Biochemist: The target is a DUF1499 domain-containing protein from Bacillota, and its site poses a mixed problem. Greasy side chains sit beside exposed backbone that wants hydrogen-bond partners, and a positively charged lysine lies at one edge. A binder has to satisfy all three at once. Here is the target sequence: MVAKNQTQPKHLGIDQGHLAELPSSPNAVSSQTSIDDKRVDPLPFIGEKEESMAAIKYILADYDNAEIKDEKNDYLHVVFTSPTLKFKDDVEFYFDEQHQRVDYRSSSRVGYSDMGVNQKRYEEIKEAYLKRKPS
The binder is a minibinder of 64 residues, and it starts from this sequence: SPPPLTPAEREERRVLLREYRMYHKQYLEPEPRQGHGGYLSPEQMEIFREILEAGKARLEELSQ

Here is the predicted structure of the unmutated complex.
């Protein structure tokens, strides 16, 4: 359907515990931003880092439109693709052992939605995550 | 008249129309609305418009 790919932003990733600063786009959220209306809470660990990461990956497996693009010892980069128009959102998780929390960043590459897609996705993942117990 | 859509094409049309309507109004207007936070860059806006135009073209292909 769509012939033109959306270019992945150059500054994704983790640098000394810091996820990228949010773009000026209105459809972005982060647990590390000082911008109040884009701020979301980091998530607590469920058990150890590895258990917390496994829980996130388990939740992501329920999304038909999510693809893990990069995985490191303490970091996940996931791309969500909309069903037909193929808009791409980059979702990043940083598993911060020092502070025992999961930092979150979610930003649309080019899309803009009145419904706050990135905020709503955060809430869905948070709800599913907080219901899980360590195994 | 064109042949009937397959079940897969009917489902694609349904989802595409819903998705297109979600985005369409916000990005085809020539200037940003007051009260929206932030802006798309000119490059992001051009890519966004191209995606919506491809979606519109596909909806036209899926029309009876």
């Amino acid at each position: 359907m769509v012939a033109k790919n959306q270019t992945q932003p150059k500054h994704l990733g983790i640098d000394q515990g810091h996820l990228a600063e949010l773009p000026s786009s209105p459809n972005a959220v982060s647990s590390q931003t000082s911008i109040d209306d884009k701020r979301v809470d980091p998530l607590p660990f469920i058990g150890e880092k590895e258990e917390s990461m496994a829980a996130i990956k388990y939740i992501l497996a329920d999304y038909d439109n999510a693809e893990i693009k990069d995985e490191k010892n303490d970091y996940l980069h996931v791309v969500f693709t909309s069903p037909t128009l193929k808009f791409k959102d980059d979702v990043e998780f940083y598993f911060d052992e020092q502070h025992q929390r999961v930092d979150y960043r979610s930003s649309s590459r080019v899309g803009y939605s009145d419904m706050g897609v990135n905020q709503k996705r955060y809430e869905e993942i948070k709800e599913a995550y907080l219901k899980r117990k360590p195994s | 008249s064109p042949p009937p859509l397959t079940p897969a094409e009917r489902e694609e049309r349904r989802v595409l129309l819903r998705e297109y309507r979600m985005y369409h109004k916000q990005y085809l207007e020539p200037e940003p609305r007051q009260g929206h936070g932030g802006y798309l860059s000119p490059e992001q806006m051009e890519i966004f418009r191209e995606i919506l135009e491809a979606g519109k073209a596909r909806l036209e292909e899926l029309s009876q």

Structural biologist: One caution first: every structure and every change in binding discussed here comes from a computational model, and none of it has been observed in an experiment. In the starting pose, two binder helices cover the site. Glu19 on the first helix hydrogen-bonds to the target's Ser82 and Thr84, Tyr23 lies against the target's Phe87, and Ile47 on the second helix touches the target's Val110.

Biochemist: Take a variant with three substitutions: Pro30Glu at the end of the first helix, and Glu46Lys and Ile47Glu on the second. How does it compare with the start?

Structural biologist: It is predicted to bind more tightly, so it becomes the baseline. Pro30 had no steady contact, while Glu30 rests against the target's Tyr112. Glu47 keeps Ile47's contact with Val110 and adds one with the target's Lys4, where opposite charges probably help. Lys46 brings a like charge close to that same lysine, which should not. The three changes came together, so the gain can't be assigned to any one.

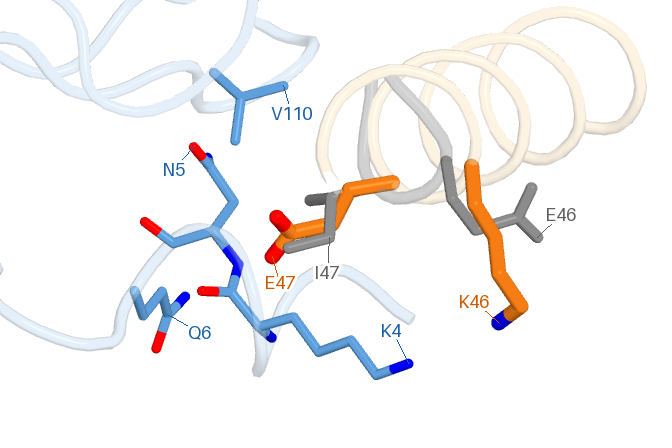
Close-up of Ile47Glu and Glu46Lys, with the old side chains in gray, the new ones in orange and the target's Lys4, Asn5, Gln6 and Val110 in blue. In every panel, a dashed line is a polar contact in that particular model; the discussion ignores those that don't recur across predictions.

Biochemist: Next, two acids are shortened: Glu19Asp on the first helix and Glu50Asp on the second.

Structural biologist: Predicted affinity falls, and the baseline stays. Glu19 hydrogen-bonds to the target's Ser82 and Thr84 and to the backbone of Thr84 and Leu85. Asp19 keeps only the bond to Thr84, plus contact with Leu85. The charge is unchanged, so the shorter reach is the likely problem. Glu50 only grazed the target's Met1 and Lys4, and Asp50 has no steady contact, so it may contribute a little.

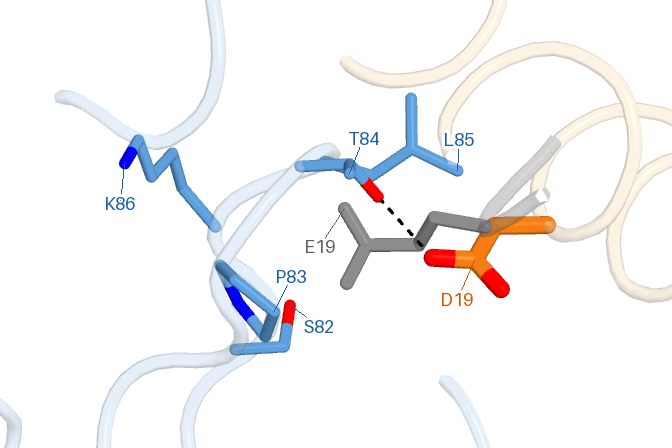
Close-up of Glu19Asp with the target's Ser82, Pro83, Thr84, Leu85 and Lys86.

Biochemist: Now a single substitution, Met22Ala, in the middle of the first helix.

Structural biologist: The variant outperforms the baseline in silico and replaces it. Met22 made only marginal contact with the target's Ser113, whereas Ala22 sits against it. Neighbouring Tyr23 also gains contacts with the target's Ser82 and Gly111. A smaller side chain may simply leave more room here. Some contacts made by Tyr39 are lost, yet the net prediction is favorable, and this time one change accounts for it.

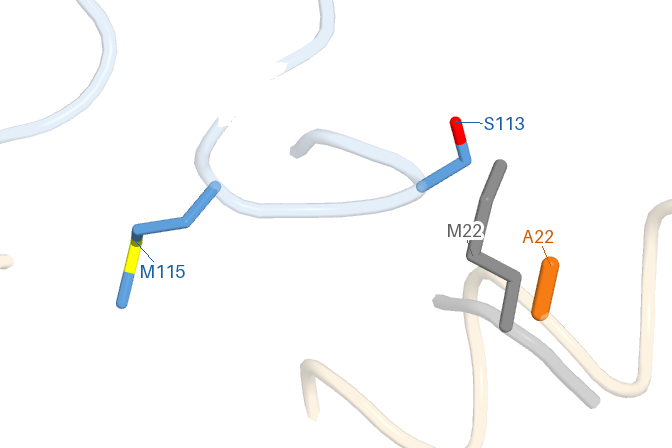
Close-up of Met22Ala with the target's Ser113 and Met115.

Biochemist: What about Leu16Glu, Glu19Tyr and Phe48Leu together?

Structural biologist: The predicted effect is strongly negative, so the baseline holds. The model finds no reliable placement for this variant, which leaves only the old contacts to reason from. Leu16 lies on the target's Thr84 and Leu85, Glu19 supplies the hydrogen bonds already described, and Phe48 covers the target's Phe87 and Gly111. Glu16 would put a charge against a greasy leucine, a plausible part of the trouble, but the three effects can't be separated.

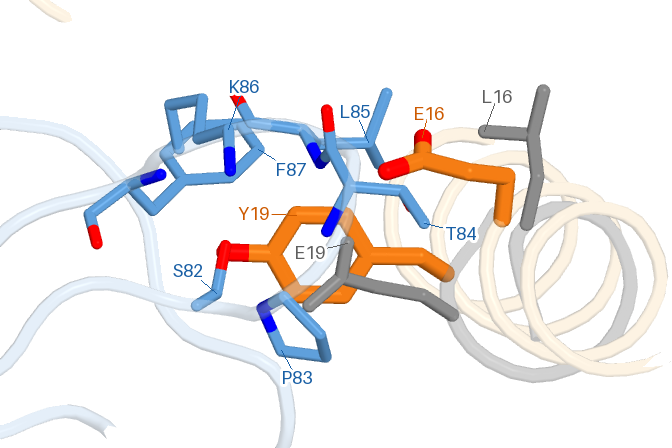
Close-up of Glu19Tyr and Leu16Glu, laid onto the earlier design's pose, with the target's Ser82, Pro83, Thr84, Leu85, Lys86 and Phe87.

Biochemist: Tyr23Phe removes just a hydroxyl. It is paired with Gln44Glu on the second helix.

Structural biologist: Predicted affinity drops sharply, and the baseline is unchanged. Tyr23 touches six target residues: Ser82, Leu85, Phe87, Gly111, Tyr112 and Ser113. Gln44 hydrogen-bonds to the backbone of the target's Arg109. Again the variant has no dependable pose, and the old contacts don't explain so large a loss from two modest changes.

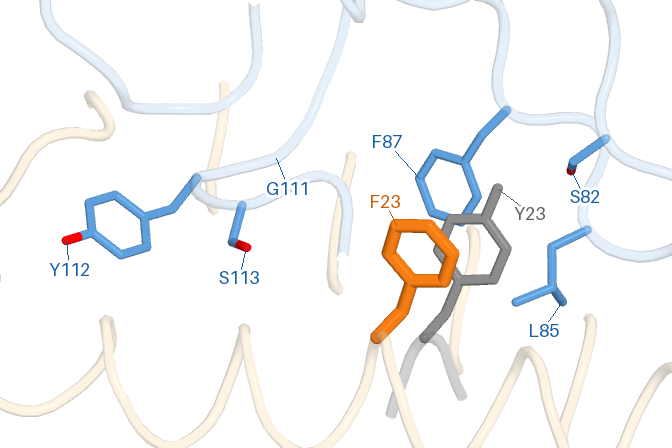
Close-up of Tyr23Phe with the target's Ser82, Leu85, Phe87, Gly111, Tyr112 and Ser113.

Biochemist: And if the ring goes entirely? This variant has Tyr23Thr, with Glu12Asp on the same helix and Leu52Met on the second.

Structural biologist: It is predicted to bind far more weakly, so the baseline carries on. Glu12 and Leu52 only skim the target, at Thr84 and Leu85 respectively. Tyr23 is the residue with broad contact, and threonine has no aromatic ring to cover that surface. That makes position 23 the main suspect, though not a proven one, since the modelled complex can't be trusted in detail.

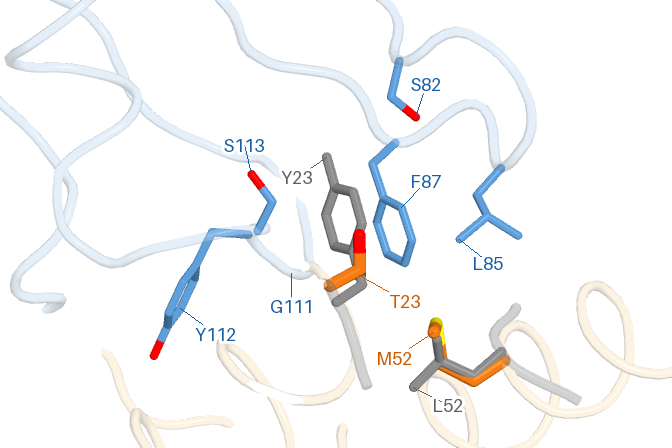
Close-up of Tyr23Thr and Leu52Met, laid onto the earlier design's pose, with the target's Ser82, Leu85, Phe87, Gly111, Tyr112 and Ser113.

Biochemist: Here is Glu19Leu on its own.

Structural biologist: It underperforms badly in silico, and the baseline stays put. Leucine is similar in size to glutamate but can't hydrogen-bond through its side chain. The bonds to Ser82, Thr84 and the nearby target backbone would therefore be lost, which probably explains the fall. No other residue changes, so the loss belongs to this substitution.

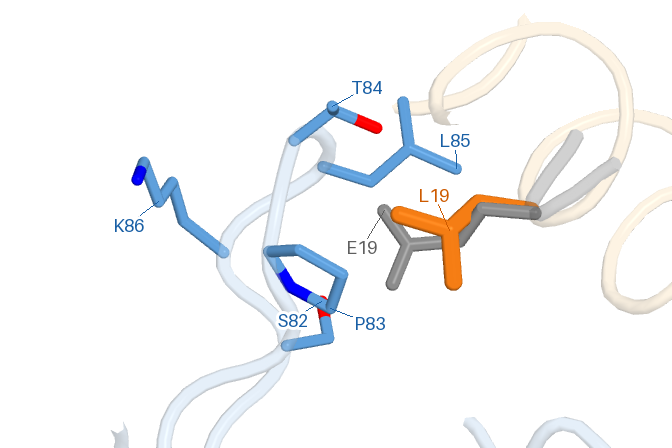
Close-up of Glu19Leu, laid onto the earlier design's pose, with the target's Ser82, Pro83, Thr84, Leu85 and Lys86.

Biochemist: Glu19Asp returns, now with Phe48Met.

Structural biologist: The predicted effect is negative again, and large; the baseline remains. Aspartate keeps the acid but is shorter, consistent with the contacts it lost earlier. Met48 replaces an aromatic ring that lay on the target's Phe87 and Gly111. Without a credible pose, the blame can't be divided.

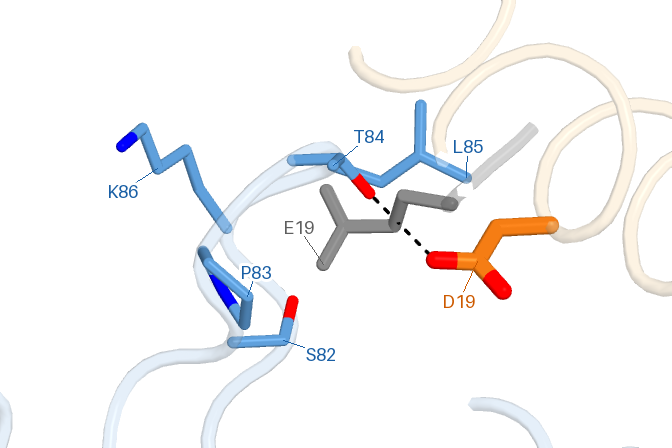
Close-up of Glu19Asp with the target's Ser82, Pro83, Thr84, Leu85 and Lys86.

Biochemist: Consider Leu16His, Tyr23Trp and Glu43Asp.

Structural biologist: Predicted affinity falls steeply, and the baseline is kept. Leu16 gives up its greasy side chain for a more polar one beside the target's Leu85. Glu43 forms a salt bridge with the target's Lys4, and aspartate is a shorter acid. Trp23 is still a large aromatic. The model settles on no clear arrangement, so this variant doesn't tell us whether tryptophan itself is acceptable.

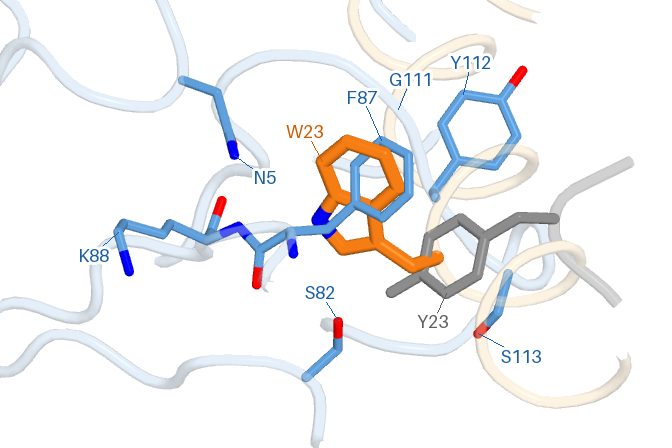
Close-up of Tyr23Trp, laid onto the earlier design's pose, with the target's Asn5, Ser82, Phe87, Lys88, Gly111, Tyr112 and Ser113.

Biochemist: Then Leu16Tyr with Glu19Asp.

Structural biologist: This one is also predicted to bind much more weakly, leaving the baseline as it was. Tyr16 is bulkier than the leucine that lies on Thr84 and Leu85, and may not fit there. Asp19 again shortens the neighbouring acid. Either could matter, and no trustworthy pose is available to decide.

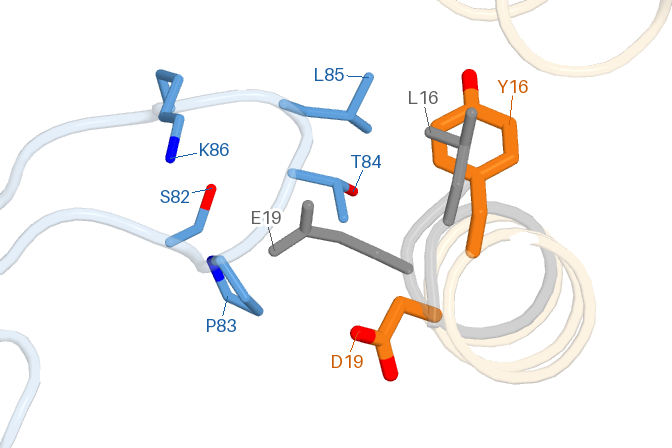
Close-up of Glu19Asp and Leu16Tyr, laid onto the earlier design's pose, with the target's Ser82, Pro83, Thr84, Leu85 and Lys86.

Biochemist: Glu47Ile alone restores the starting residue at that position.

Structural biologist: The model sees essentially no difference, so the baseline keeps Glu47. Glutamate contacts the target's Ala3, Lys4, Asn5 and Val110 and hydrogen-bonds to the backbone of Lys4 and Asn5. Isoleucine keeps only Val110, though Phe48 gains contact with that same valine. Polar and greasy contacts may roughly offset each other here.

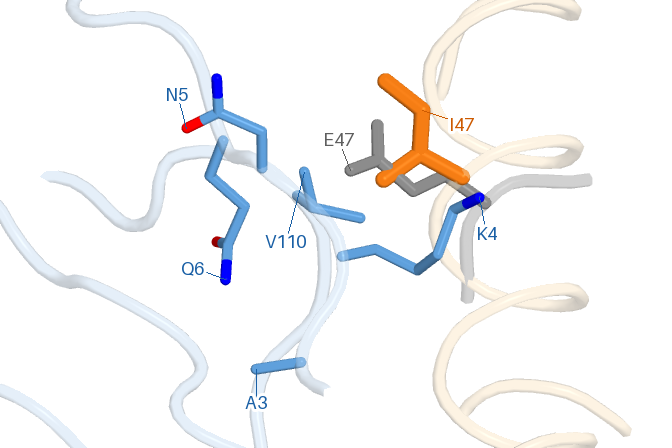
Close-up of Glu47Ile with the target's Ala3, Lys4, Asn5, Gln6 and Val110.

Biochemist: Leu16Ser comes next, with Tyr23Phe.

Structural biologist: Far weaker binding is predicted, and the baseline doesn't move. Serine is small and polar, so it would cover Leu85 poorly. Phe23 keeps the ring but loses the hydroxyl. The model offers no firm pose, and the two effects remain tangled.

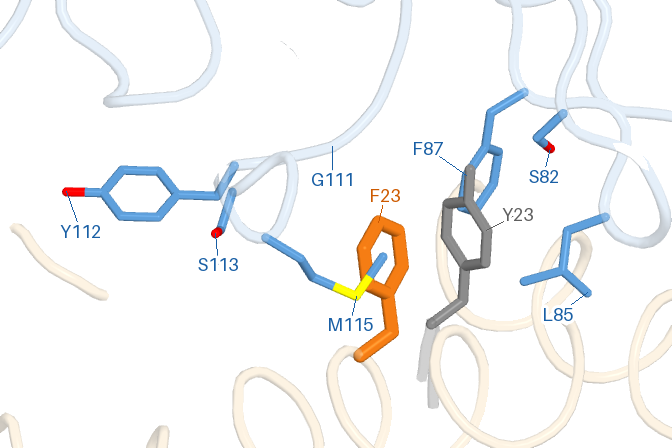
Close-up of Tyr23Phe with the target's Ser82, Leu85, Phe87, Gly111, Tyr112, Ser113 and Met115.

Biochemist: Tyr23Trp appears again, this time with Phe48Ile on the facing helix.

Structural biologist: This pair outperforms the baseline in silico and takes its place. Trp23 gives up Tyr23's contacts with Ser82, Tyr112 and Ser113, but keeps Leu85, Phe87 and Gly111 and adds the target's Val110 and Met115. Gln26 now hydrogen-bonds to the backbone of Tyr112 and Ser113. Ile48 touches the target only lightly. The larger aromatic surface probably helps, but the result belongs to the pair.

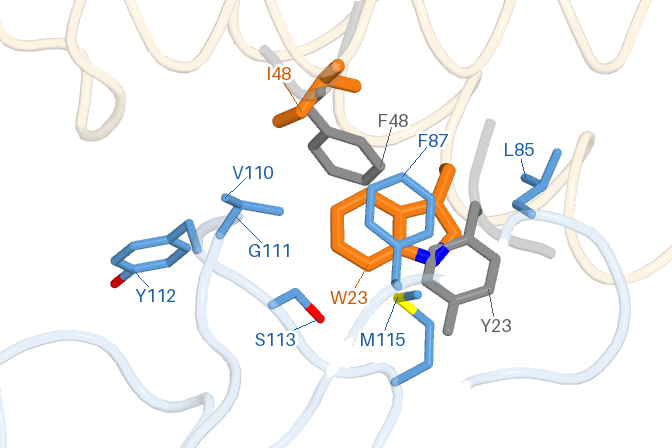
Close-up of Tyr23Trp and Phe48Ile with the target's Leu85, Phe87, Val110, Gly111, Tyr112, Ser113 and Met115.

Biochemist: Leu16Val is a gentle trim. Ala22Asn accompanies it.

Structural biologist: Even so, predicted affinity falls heavily, and the baseline stands. Ala22 now rests on the target's Met115, where asparagine would place a polar group against a greasy one. Val16 is merely smaller than leucine. The polar change looks the more disruptive, but that is a guess without a reliable pose.

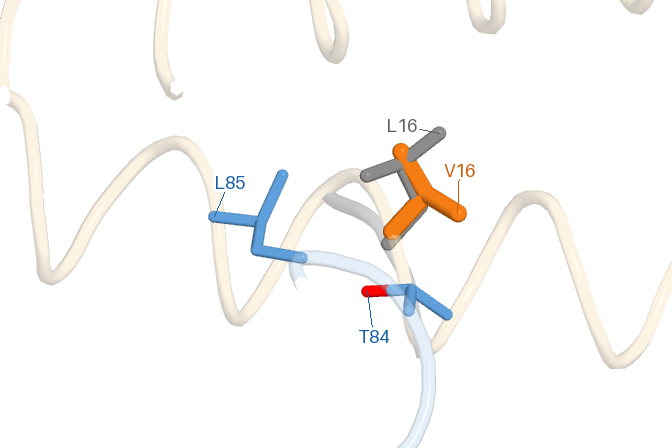
Close-up of Leu16Val, laid onto the earlier design's pose, with the target's Thr84 and Leu85.

Biochemist: What follows from Ala22Leu, Gln26His and Leu52Val?

Structural biologist: The variant is predicted to bind far more weakly, so it is set aside. Leu22 still touches Met115. His26 keeps its hydrogen bond to the backbone of Tyr112 but loses the one to Ser113. Gln44 loses its hydrogen bond to the backbone of Gly111, and Lys46 its contact with Met1. Those losses point the right way, but they seem too small to explain the size of the drop.

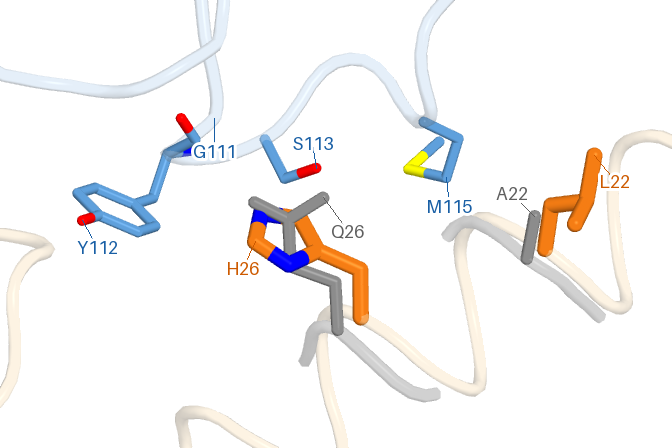
Close-up of Gln26His and Ala22Leu with the target's Gly111, Tyr112, Ser113 and Met115.

Biochemist: On the second helix, try Glu47Arg with Gly55Asn.

Structural biologist: The predicted effect is severely negative, and the baseline persists. Arg47 would set a positive charge near the target's Lys4, so repulsion is a reasonable suspicion. Gly55 barely meets Leu85, but Asn55 is larger and can't be cleared. Once more, there is no solid pose to inspect.

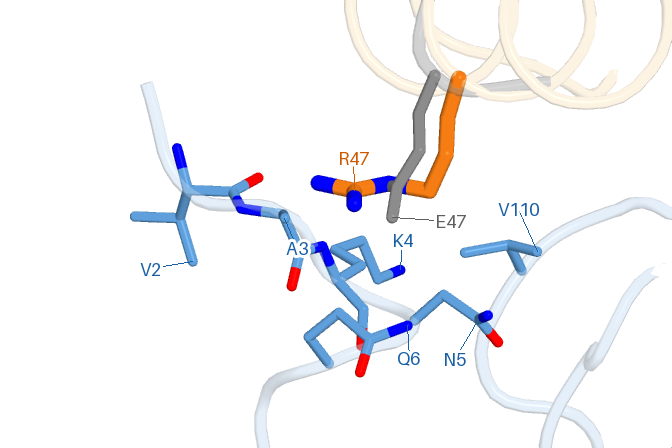
Close-up of Glu47Arg, laid onto the earlier design's pose, with the target's Val2, Ala3, Lys4, Asn5, Gln6 and Val110.

Biochemist: And Gln26Leu, Leu40Asn and Lys46Val together?

Structural biologist: Predicted affinity falls, though less drastically, and the baseline is retained. Leu26 can't make Gln26's hydrogen bonds to the backbone of Tyr112 and Ser113, a likely cost. Asn40 gains one to the backbone of Tyr112 but loses contact with Gly111. Val46 no longer reaches Met1. The shares of each can't be told apart.

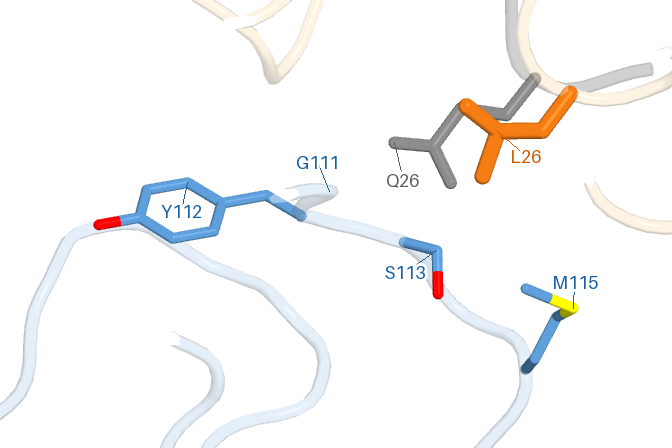
Close-up of Gln26Leu with the target's Gly111, Tyr112, Ser113 and Met115.

Biochemist: So which design stands at the end?

Structural biologist: The one carrying Pro30Glu, Glu46Lys, Ile47Glu, Met22Ala, Tyr23Trp and Phe48Ile. It is predicted to bind far more tightly than the start, with a confidently modelled interface. Its sequence is: SPPPLTPAEREERRVLLREYRAWHKQYLEEEPRQGHGGYLSPEQMKEIREILEAGKARLEELSQ

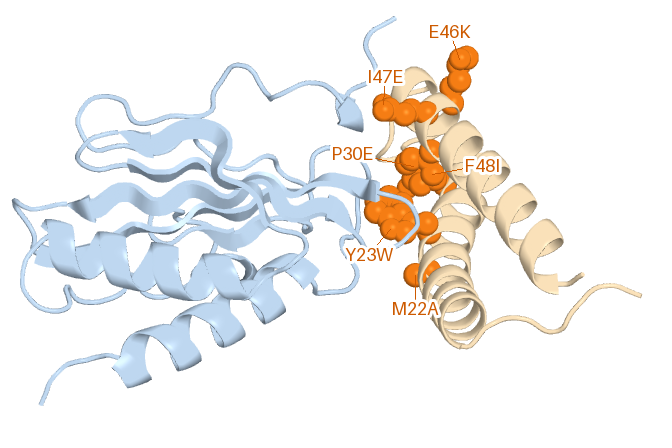
The whole final complex, with the target in pale blue, the binder in pale orange and the side chains that differ from the start as orange spheres.

Biochemist: What does this target want from a binder?

Structural biologist: The predictions favor a first helix that does most of the work. Position 19 wants glutamate: leucine alone ruins the prediction, and aspartate does poorly each time, though always in company. Position 16 favors leucine against Thr84 and Leu85; every replacement tried there falls, but never on its own. Position 23 favors a large aromatic. Tryptophan succeeds beside Ile48, yet both it and phenylalanine also appear in variants that fail, so the ring alone is no guarantee.

Biochemist: And the rest?

Structural biologist: Position 22 favors small alanine over methionine, and leucine or asparagine there looks risky. Glutamine suits position 26, where it can hydrogen-bond to the target's backbone. On the second helix, position 47 accepts glutamate or isoleucine about equally, while arginine near Lys4 is best avoided. Isoleucine works at 48 alongside Trp23. Above all, the predictions warn against shortening or removing the acid at 19, and against placing polar groups where the target is greasy.